# Designing a nanobody against PqqD

The target was coenzyme PQQ synthesis protein D (PqqD) from Turicibacter.

Target sequence: MTLSTVVERNHDIDATEIDGEKVMMDLERGQYFMLNGVGSVIWDLTAEPISVQGIVEKLIAEYEVTADECELEVKDFLHELHHANLVMIHA

Starting nanobody, numbered sequentially along the chain: EVQLVESGGGVVQPGRSLRLSCAASGFTFDDFIDHWVRQAPGKGLEWIGNIDYDGTKKYNPSLKSLVTISRDDSTNTLYLQMNSLRAEDTAIYYCAKAEKIGRAYLYLMEPVYWGKGTLVTVSS

All structures and binding effects here were computed rather than measured, and they may be mistaken.

## CDR3 along the target's helices and strands

Step 1 made the mutation Ala104→Val in the nanobody's CDR3, and it scored below the starting design, which remained the incumbent, or best design so far. Alanine had only grazed the target's Asn36. The valine variant could not be placed reliably on the target, so its contacts offered no explanation.

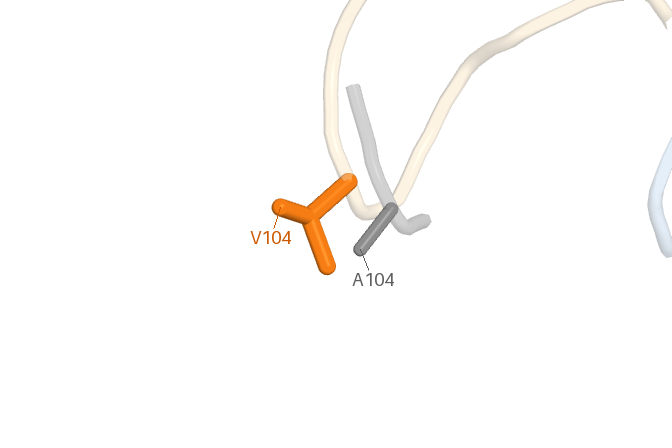
Ala104→Val, with the old side chain gray and the new one orange; target residues, blue in the close-ups, were too distant to be drawn here. Here and below, any dashes link polar atoms that lie close in one sampled model; the discussion ignores those that don't recur across predictions.

Step 2, Glu110→Asp, gave a far poorer predicted binder. Glutamate had rested against Phe33 on a target strand. Aspartate keeps the charge but has one less methylene to lay against a ring. That may have mattered, although the modelled complex was too uncertain to show it.

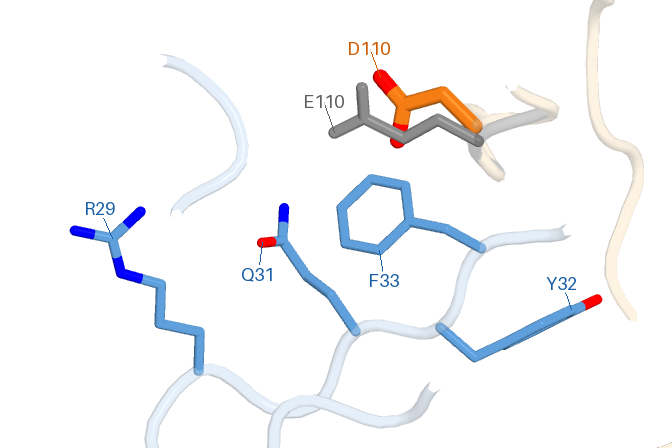
Glu110→Asp beside the target's Arg29, Gln31, Tyr32 and Phe33.

Step 3 combined Tyr105→Phe with Glu110→Ile and scored above the incumbent. Tyr105 had leaned on the target's Glu73 and made a backbone hydrogen bond to its Asn36. Phenylalanine kept both and also reached the target's Val38, Tyr63 and Val65, a largely nonpolar patch that plausibly suited a ring without a hydroxyl. Ile110 met the target's Phe33 as glutamate had, but without a charge.

Nearby, the binder's Leu106 gained contact with target Val74, its Leu108 traded target Leu35 for Phe77, and its Tyr107 added a main-chain hydrogen bond with Asn36. The binder's Arg103 lost its salt bridge to Glu73. Both mutations were carried forward, and neither could be credited alone.

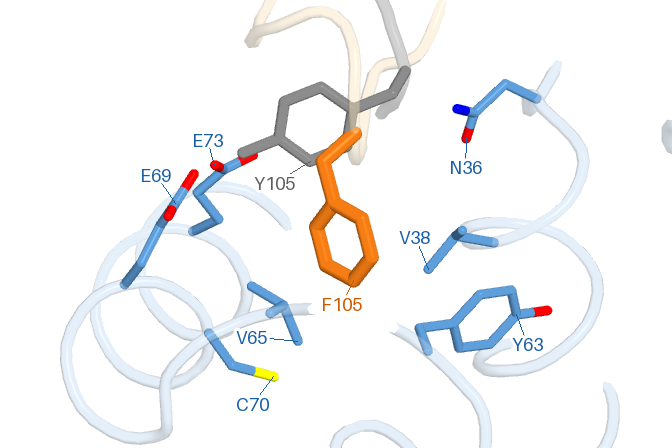
Tyr105→Phe among the target's Asn36, Val38, Tyr63, Val65 and Glu73.

In step 4, Tyr107→Phe scored about level with the incumbent and was not kept. Either ring lay against the target's Asn36, with the same backbone hydrogen bonds. Those bonds did not need the tyrosine hydroxyl, which probably explained why removing it mattered so little.

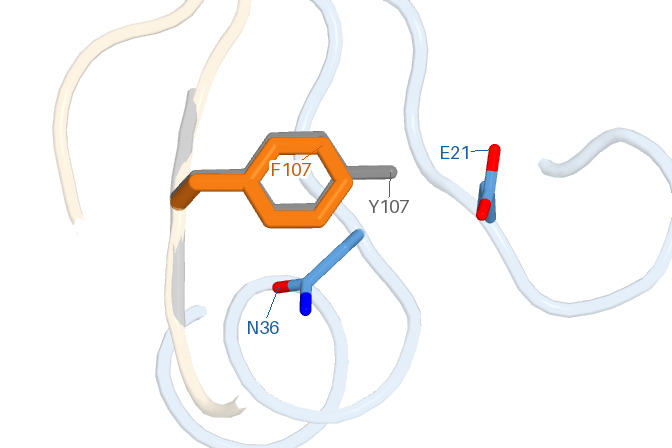
Tyr107→Phe with the target's Glu21 and Asn36.

## CDR2 and CDR1

Step 5, Tyr59→Asn in CDR2, left predicted binding essentially unchanged, and the incumbent stayed. Tyrosine had only brushed the target's Ile18, and asparagine made no lasting contact. There was apparently little to lose by removing this peripheral ring.

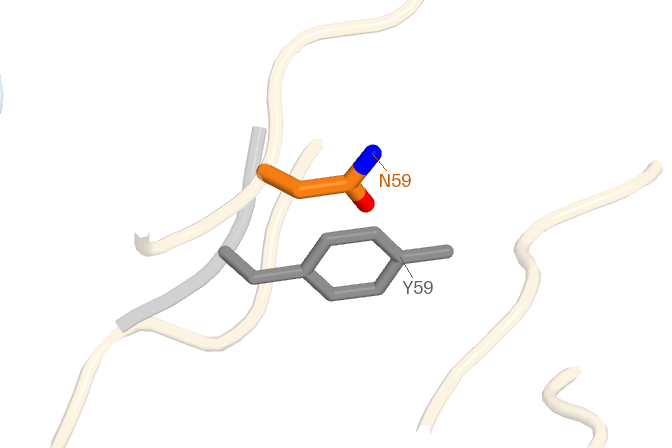
Tyr59→Asn, with no target residue near enough to be drawn.

Step 6, Ile33→Val in CDR1, produced a better predicted binder and was carried forward. Neither side chain touched the target consistently, so the contacts did not explain the gain. Valine is smaller by one carbon, and an indirect effect on the nanobody's own packing was one possibility.

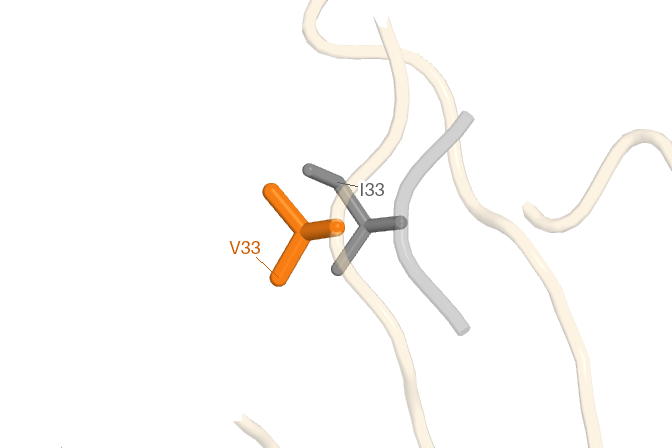
Ile33→Val, with no target residue within drawing distance.

## CDR3 around the target's Glu73 and Tyr32

Step 7 paired Phe105→Leu with Leu108→Ile and scored below the incumbent. Leu105 still touched the target's Val38, Val65 and Glu73 and added a backbone hydrogen bond to Glu73, but it no longer reached Tyr63. Residue 108 shifted from the target's Phe77 and Glu80 to its Phe33, Leu35 and Leu81. A new salt bridge from binder Arg103 to target Asp76 did not rescue the design. Either the missing ring or the rearranged packing at 108 could have been responsible.

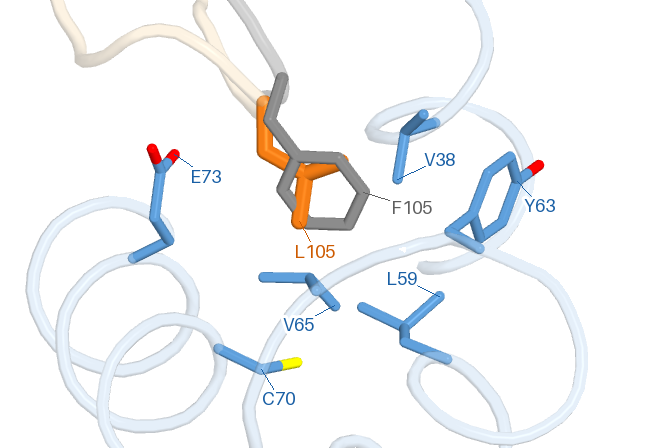
Phe105→Leu among the target's Val38, Tyr63, Val65 and Glu73.

With His35→Trp in CDR1 and Phe105→Asn, step 8 scored far below the incumbent. Trp35 lay against the target's Tyr32 and Met34 but lacked histidine's hydrogen bond to Tyr32. Asn105 hydrogen-bonded to the target's Glu73 while giving up the packing on Val38, Tyr63 and Val65. A small polar amide was probably a poor cover for that patch, though the bulky tryptophan may have shared the blame.

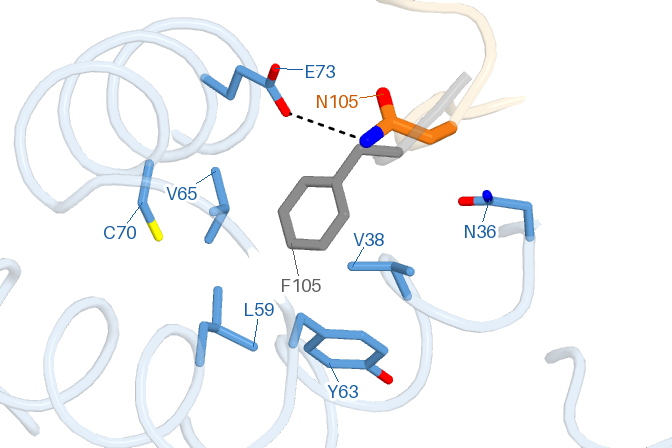
Phe105→Asn with the target's Asn36, Val38, Tyr63, Val65 and Glu73.

Step 9 introduced Pro111→Phe, and the result was a better predicted binder. Proline had touched the target's Gln31 and Tyr32. Phenylalanine packed against Tyr32 and Phe33, and its main chain hydrogen-bonded to that of Tyr32. Proline has no backbone NH, so replacing it plausibly allowed better pairing with the target strand while adding a ring beside aromatic neighbours.

The binder's His35 and Val37 lost their contacts with Tyr32, whereas its Leu45 gained one, and its Pro61 met the target's Asp19. This design became the incumbent.

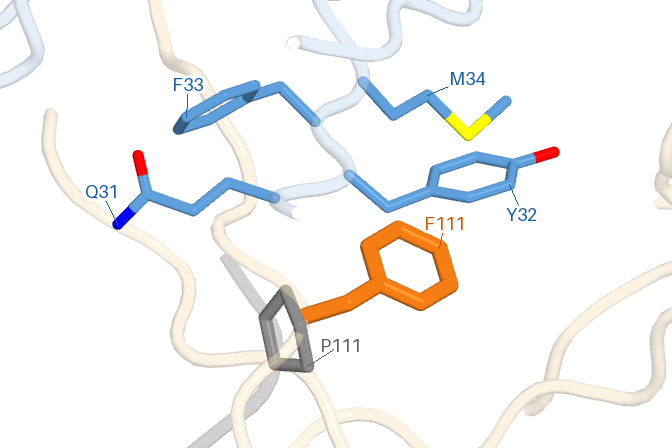
Pro111→Phe beside the target's Gln31, Tyr32, Phe33 and Met34.

Step 10, Arg103→Gly, scored about the same as the incumbent and was not adopted. Arginine had rested on the target's Glu73, which glycine scarcely reached. Their salt bridge had already gone in step 3, and the remaining contact seemed to contribute little.

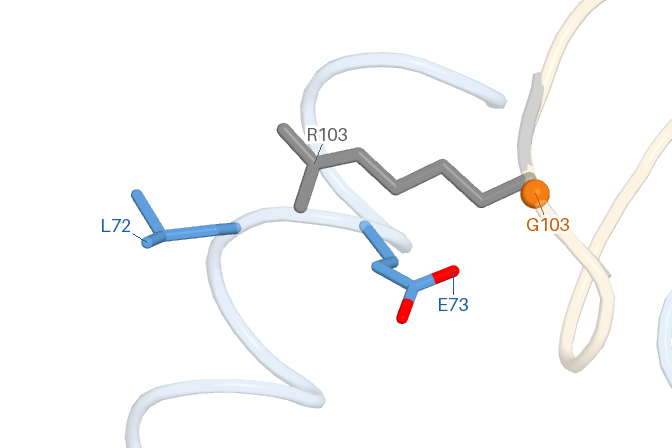
Arg103→Gly near the target's Leu72 and Glu73.

Step 11 brought Phe105→Met together with Tyr107→Arg and gave a poorer predicted binder. Methionine kept the target's Val38, Val65 and Glu73 and added Cys70, but missed Tyr63, as leucine had. Arg107 preserved the contacts with target Asn36, while the binder's Leu108 slid from target Phe77 toward Phe33, Leu35 and Leu81. A flexible chain at 105 may have fitted less well than a flat ring, but the new charge at 107 could also have counted.

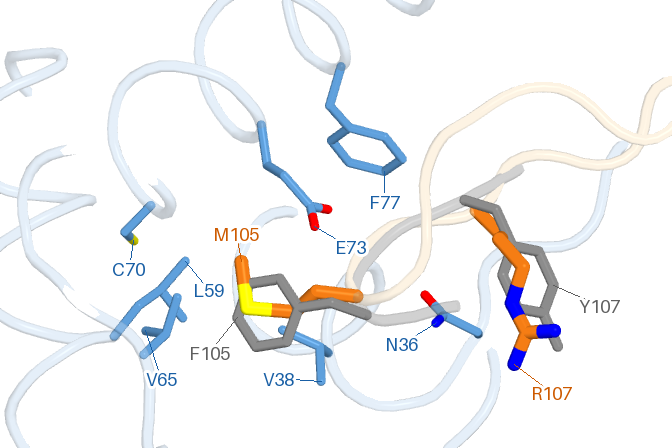
Phe105→Met and Tyr107→Arg with the target's Asn36, Val38, Val65, Cys70 and Glu73.

In step 12, Met109→Ile and Phe111→Tyr together scored far below the incumbent. Both positions held their main-chain hydrogen bonds to the target strand, and Ile109 added packing on its Met34. Tyr111, however, lost the target's Phe33. Farther away, binder Trp47 parted from target Ile18, and the salt bridge between binder Lys58 and target Glu21 broke. The branching at 109 or the hydroxyl at 111 may have altered how the nanobody sat.

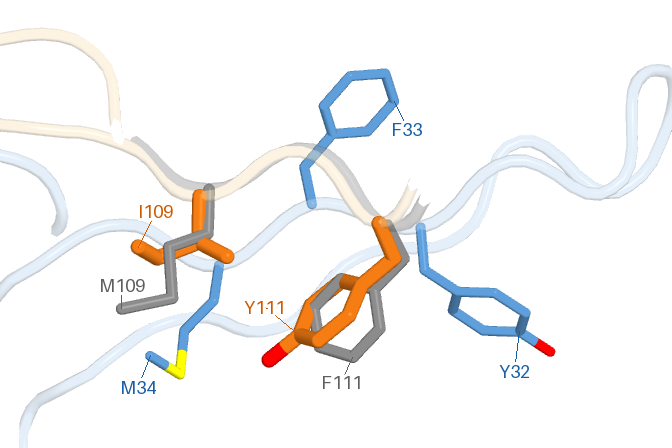
Met109→Ile and Phe111→Tyr along the target's Tyr32, Phe33 and Met34.

## The CDR3 leucines facing the target's helices

Step 13, Leu108→Phe, was on a par with the incumbent, so leucine stayed. Leucine had touched the target's Phe77 and Glu80, and the ring kept these while adding Phe33, Leu35 and Leu81. The site seemed to have room for a larger hydrophobic group, yet wider contact brought no predicted benefit.

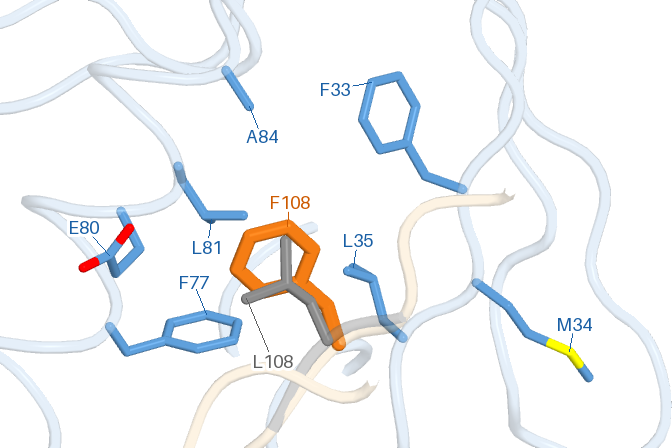
Leu108→Phe among the target's Phe33, Leu35, Phe77, Glu80 and Leu81.

Leu106→Glu, in step 14, made a poorer predicted binder. Leucine had nestled among the target's Val38, Ile42, Glu73, Val74 and Phe77. Glutamate retained packing only on Val38 and Phe77 and brought its negative charge close to Glu73. The binder's neighbouring Phe105 also lost its packing on target Val65 and Glu73. Repulsion and the cost of stripping water from a carboxylate were both likely contributors.

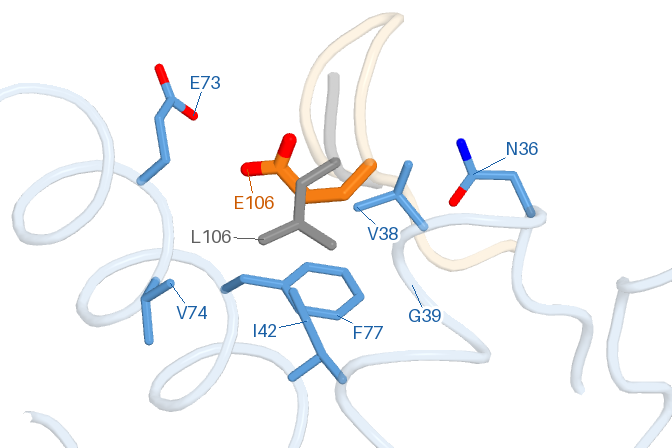
Leu106→Glu among the target's Val38, Ile42, Glu73, Val74 and Phe77.

Step 15 tried Leu106→Tyr, which scored far below the incumbent. Tyrosine touched the target's Val38, Glu73 and Phe77 and hydrogen-bonded to the backbone of Glu73, but like glutamate it missed Ile42 and Val74. The binder's Phe105 came away from target Val38 and Tyr63. Taken together, these single mutations suggested a pocket suited to a compact nonpolar side chain, where a hydrogen bond could not make up for lost fit.

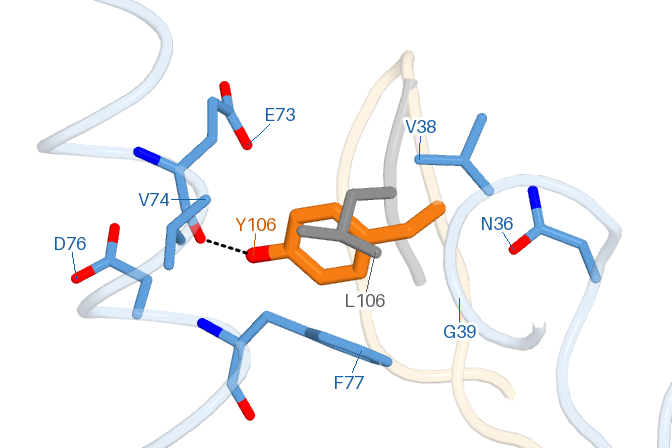
Leu106→Tyr with the target's Val38, Glu73, Val74 and Phe77.

## The two flanks of CDR3

Step 16 joined Phe105→Met to Ile110→Leu and yielded a far poorer predicted binder. Methionine kept the backbone hydrogen bond to target Asn36 but this time packed only against Glu73, leaving Val38, Tyr63 and Val65. Leu110 touched the target's Phe33 as isoleucine had, and binder Leu108 again left target Phe77. The visible loss centred on 105, yet methionine had packed more widely in step 11, so its partner mutation may have mattered too.

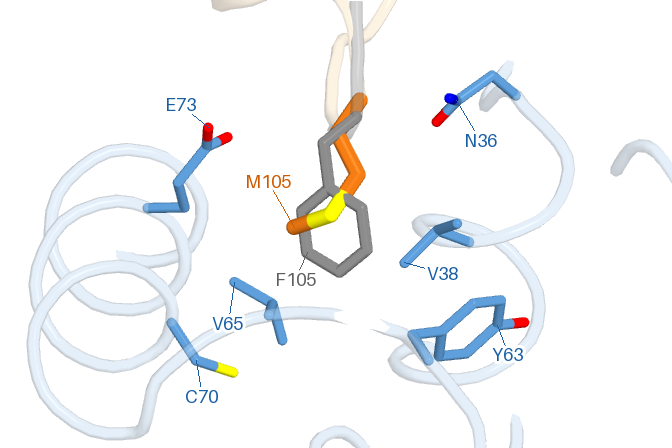
Phe105→Met with the target's Asn36, Val38, Tyr63, Val65 and Glu73.

In step 17, Ile110→Tyr scored below the incumbent. Tyrosine maintained the contact with target Phe33 and extended to Ala84, so the contacts alone did not account for the decline. One possibility was that isoleucine, whose β-branched shape favors an extended backbone, better supported this stretch beside the target strand.

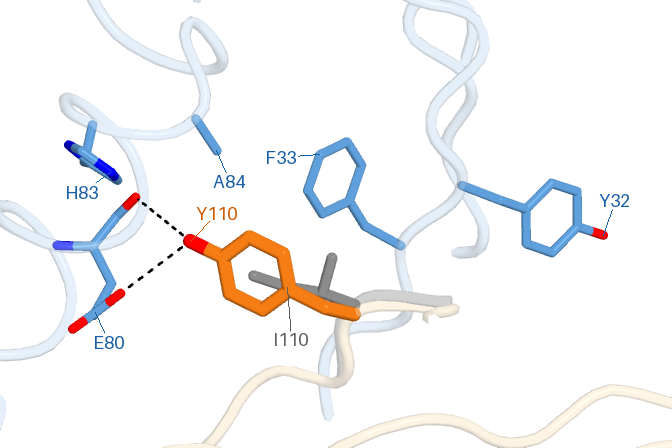
Ile110→Tyr near the target's Phe33, Glu80, His83 and Ala84.

Step 18, Arg103→Tyr with Phe111→Ile, gave a poorer predicted binder. Where arginine had touched only the target's Glu73, Tyr103 also reached Leu72 and hydrogen-bonded to Asp76. Ile111 kept the main-chain bond and packing with target Tyr32 but lost Phe33, as tyrosine had in step 12. Since position 103 had tolerated glycine, the loss at 111 was the likelier cause, though it was not tested alone.

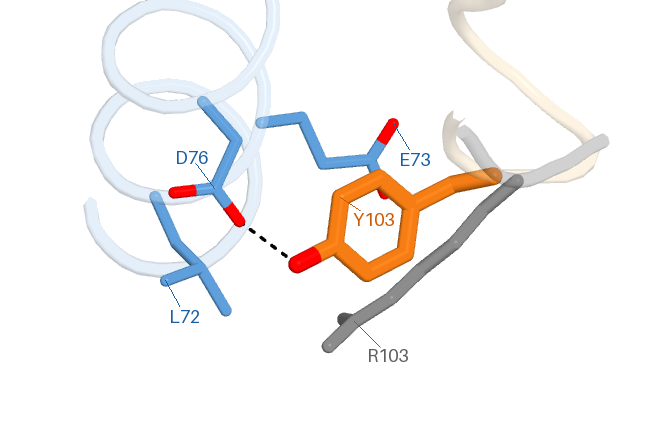
Arg103→Tyr beside the target's Leu72, Glu73 and Asp76.

## The interface as a whole

The best design was the incumbent from step 9, carrying Ile33→Val, Tyr105→Phe, Glu110→Ile and Pro111→Phe. It was a far better predicted binder than the starting nanobody, and its interface was modelled with confidence.

Final sequence: EVQLVESGGGVVQPGRSLRLSCAASGFTFDDFVDHWVRQAPGKGLEWIGNIDYDGTKKYNPSLKSLVTISRDDSTNTLYLQMNSLRAEDTAIYYCAKAEKIGRAFLYLMIFVYWGKGTLVTVSS

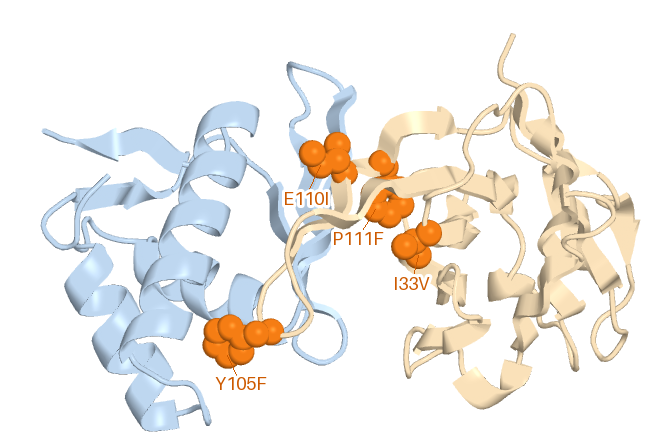
The whole final complex, with the target pale blue, the binder pale orange and the side chains that differ from the start as orange spheres.

The predictions favored a CDR3 that combined backbone pairing with well-fitted nonpolar side chains. Binder residues 107, 109 and 111 bonded through their main chains to the target's Asn36, Met34 and Tyr32, respectively. Outside CDR3, the binder's Leu45, Trp47 and Trp114 lay against the target's strands, and its Lys58 paired with target Glu21.

Within CDR3, single mutations most clearly supported leucine at 106, reaching the target's Ile42 and Val74, and phenylalanine over proline at 111, spanning its Tyr32 and Phe33. Phenylalanine at 105, against the target's Val38, Tyr63 and Val65, and isoleucine at 110 were also favored, although much of that evidence came from paired mutations. Valine at binder position 33 helped without steady contact, while glycine at 103 and phenylalanine at 107 or 108 were merely tolerated.

The predictions disfavored a negative charge or a bulky polar ring at 106, aspartate or tyrosine at 110, valine at 104, and every combination that replaced Phe105 or Phe111. Added hydrogen bonds or salt bridges did not rescue designs that gave up this nonpolar packing.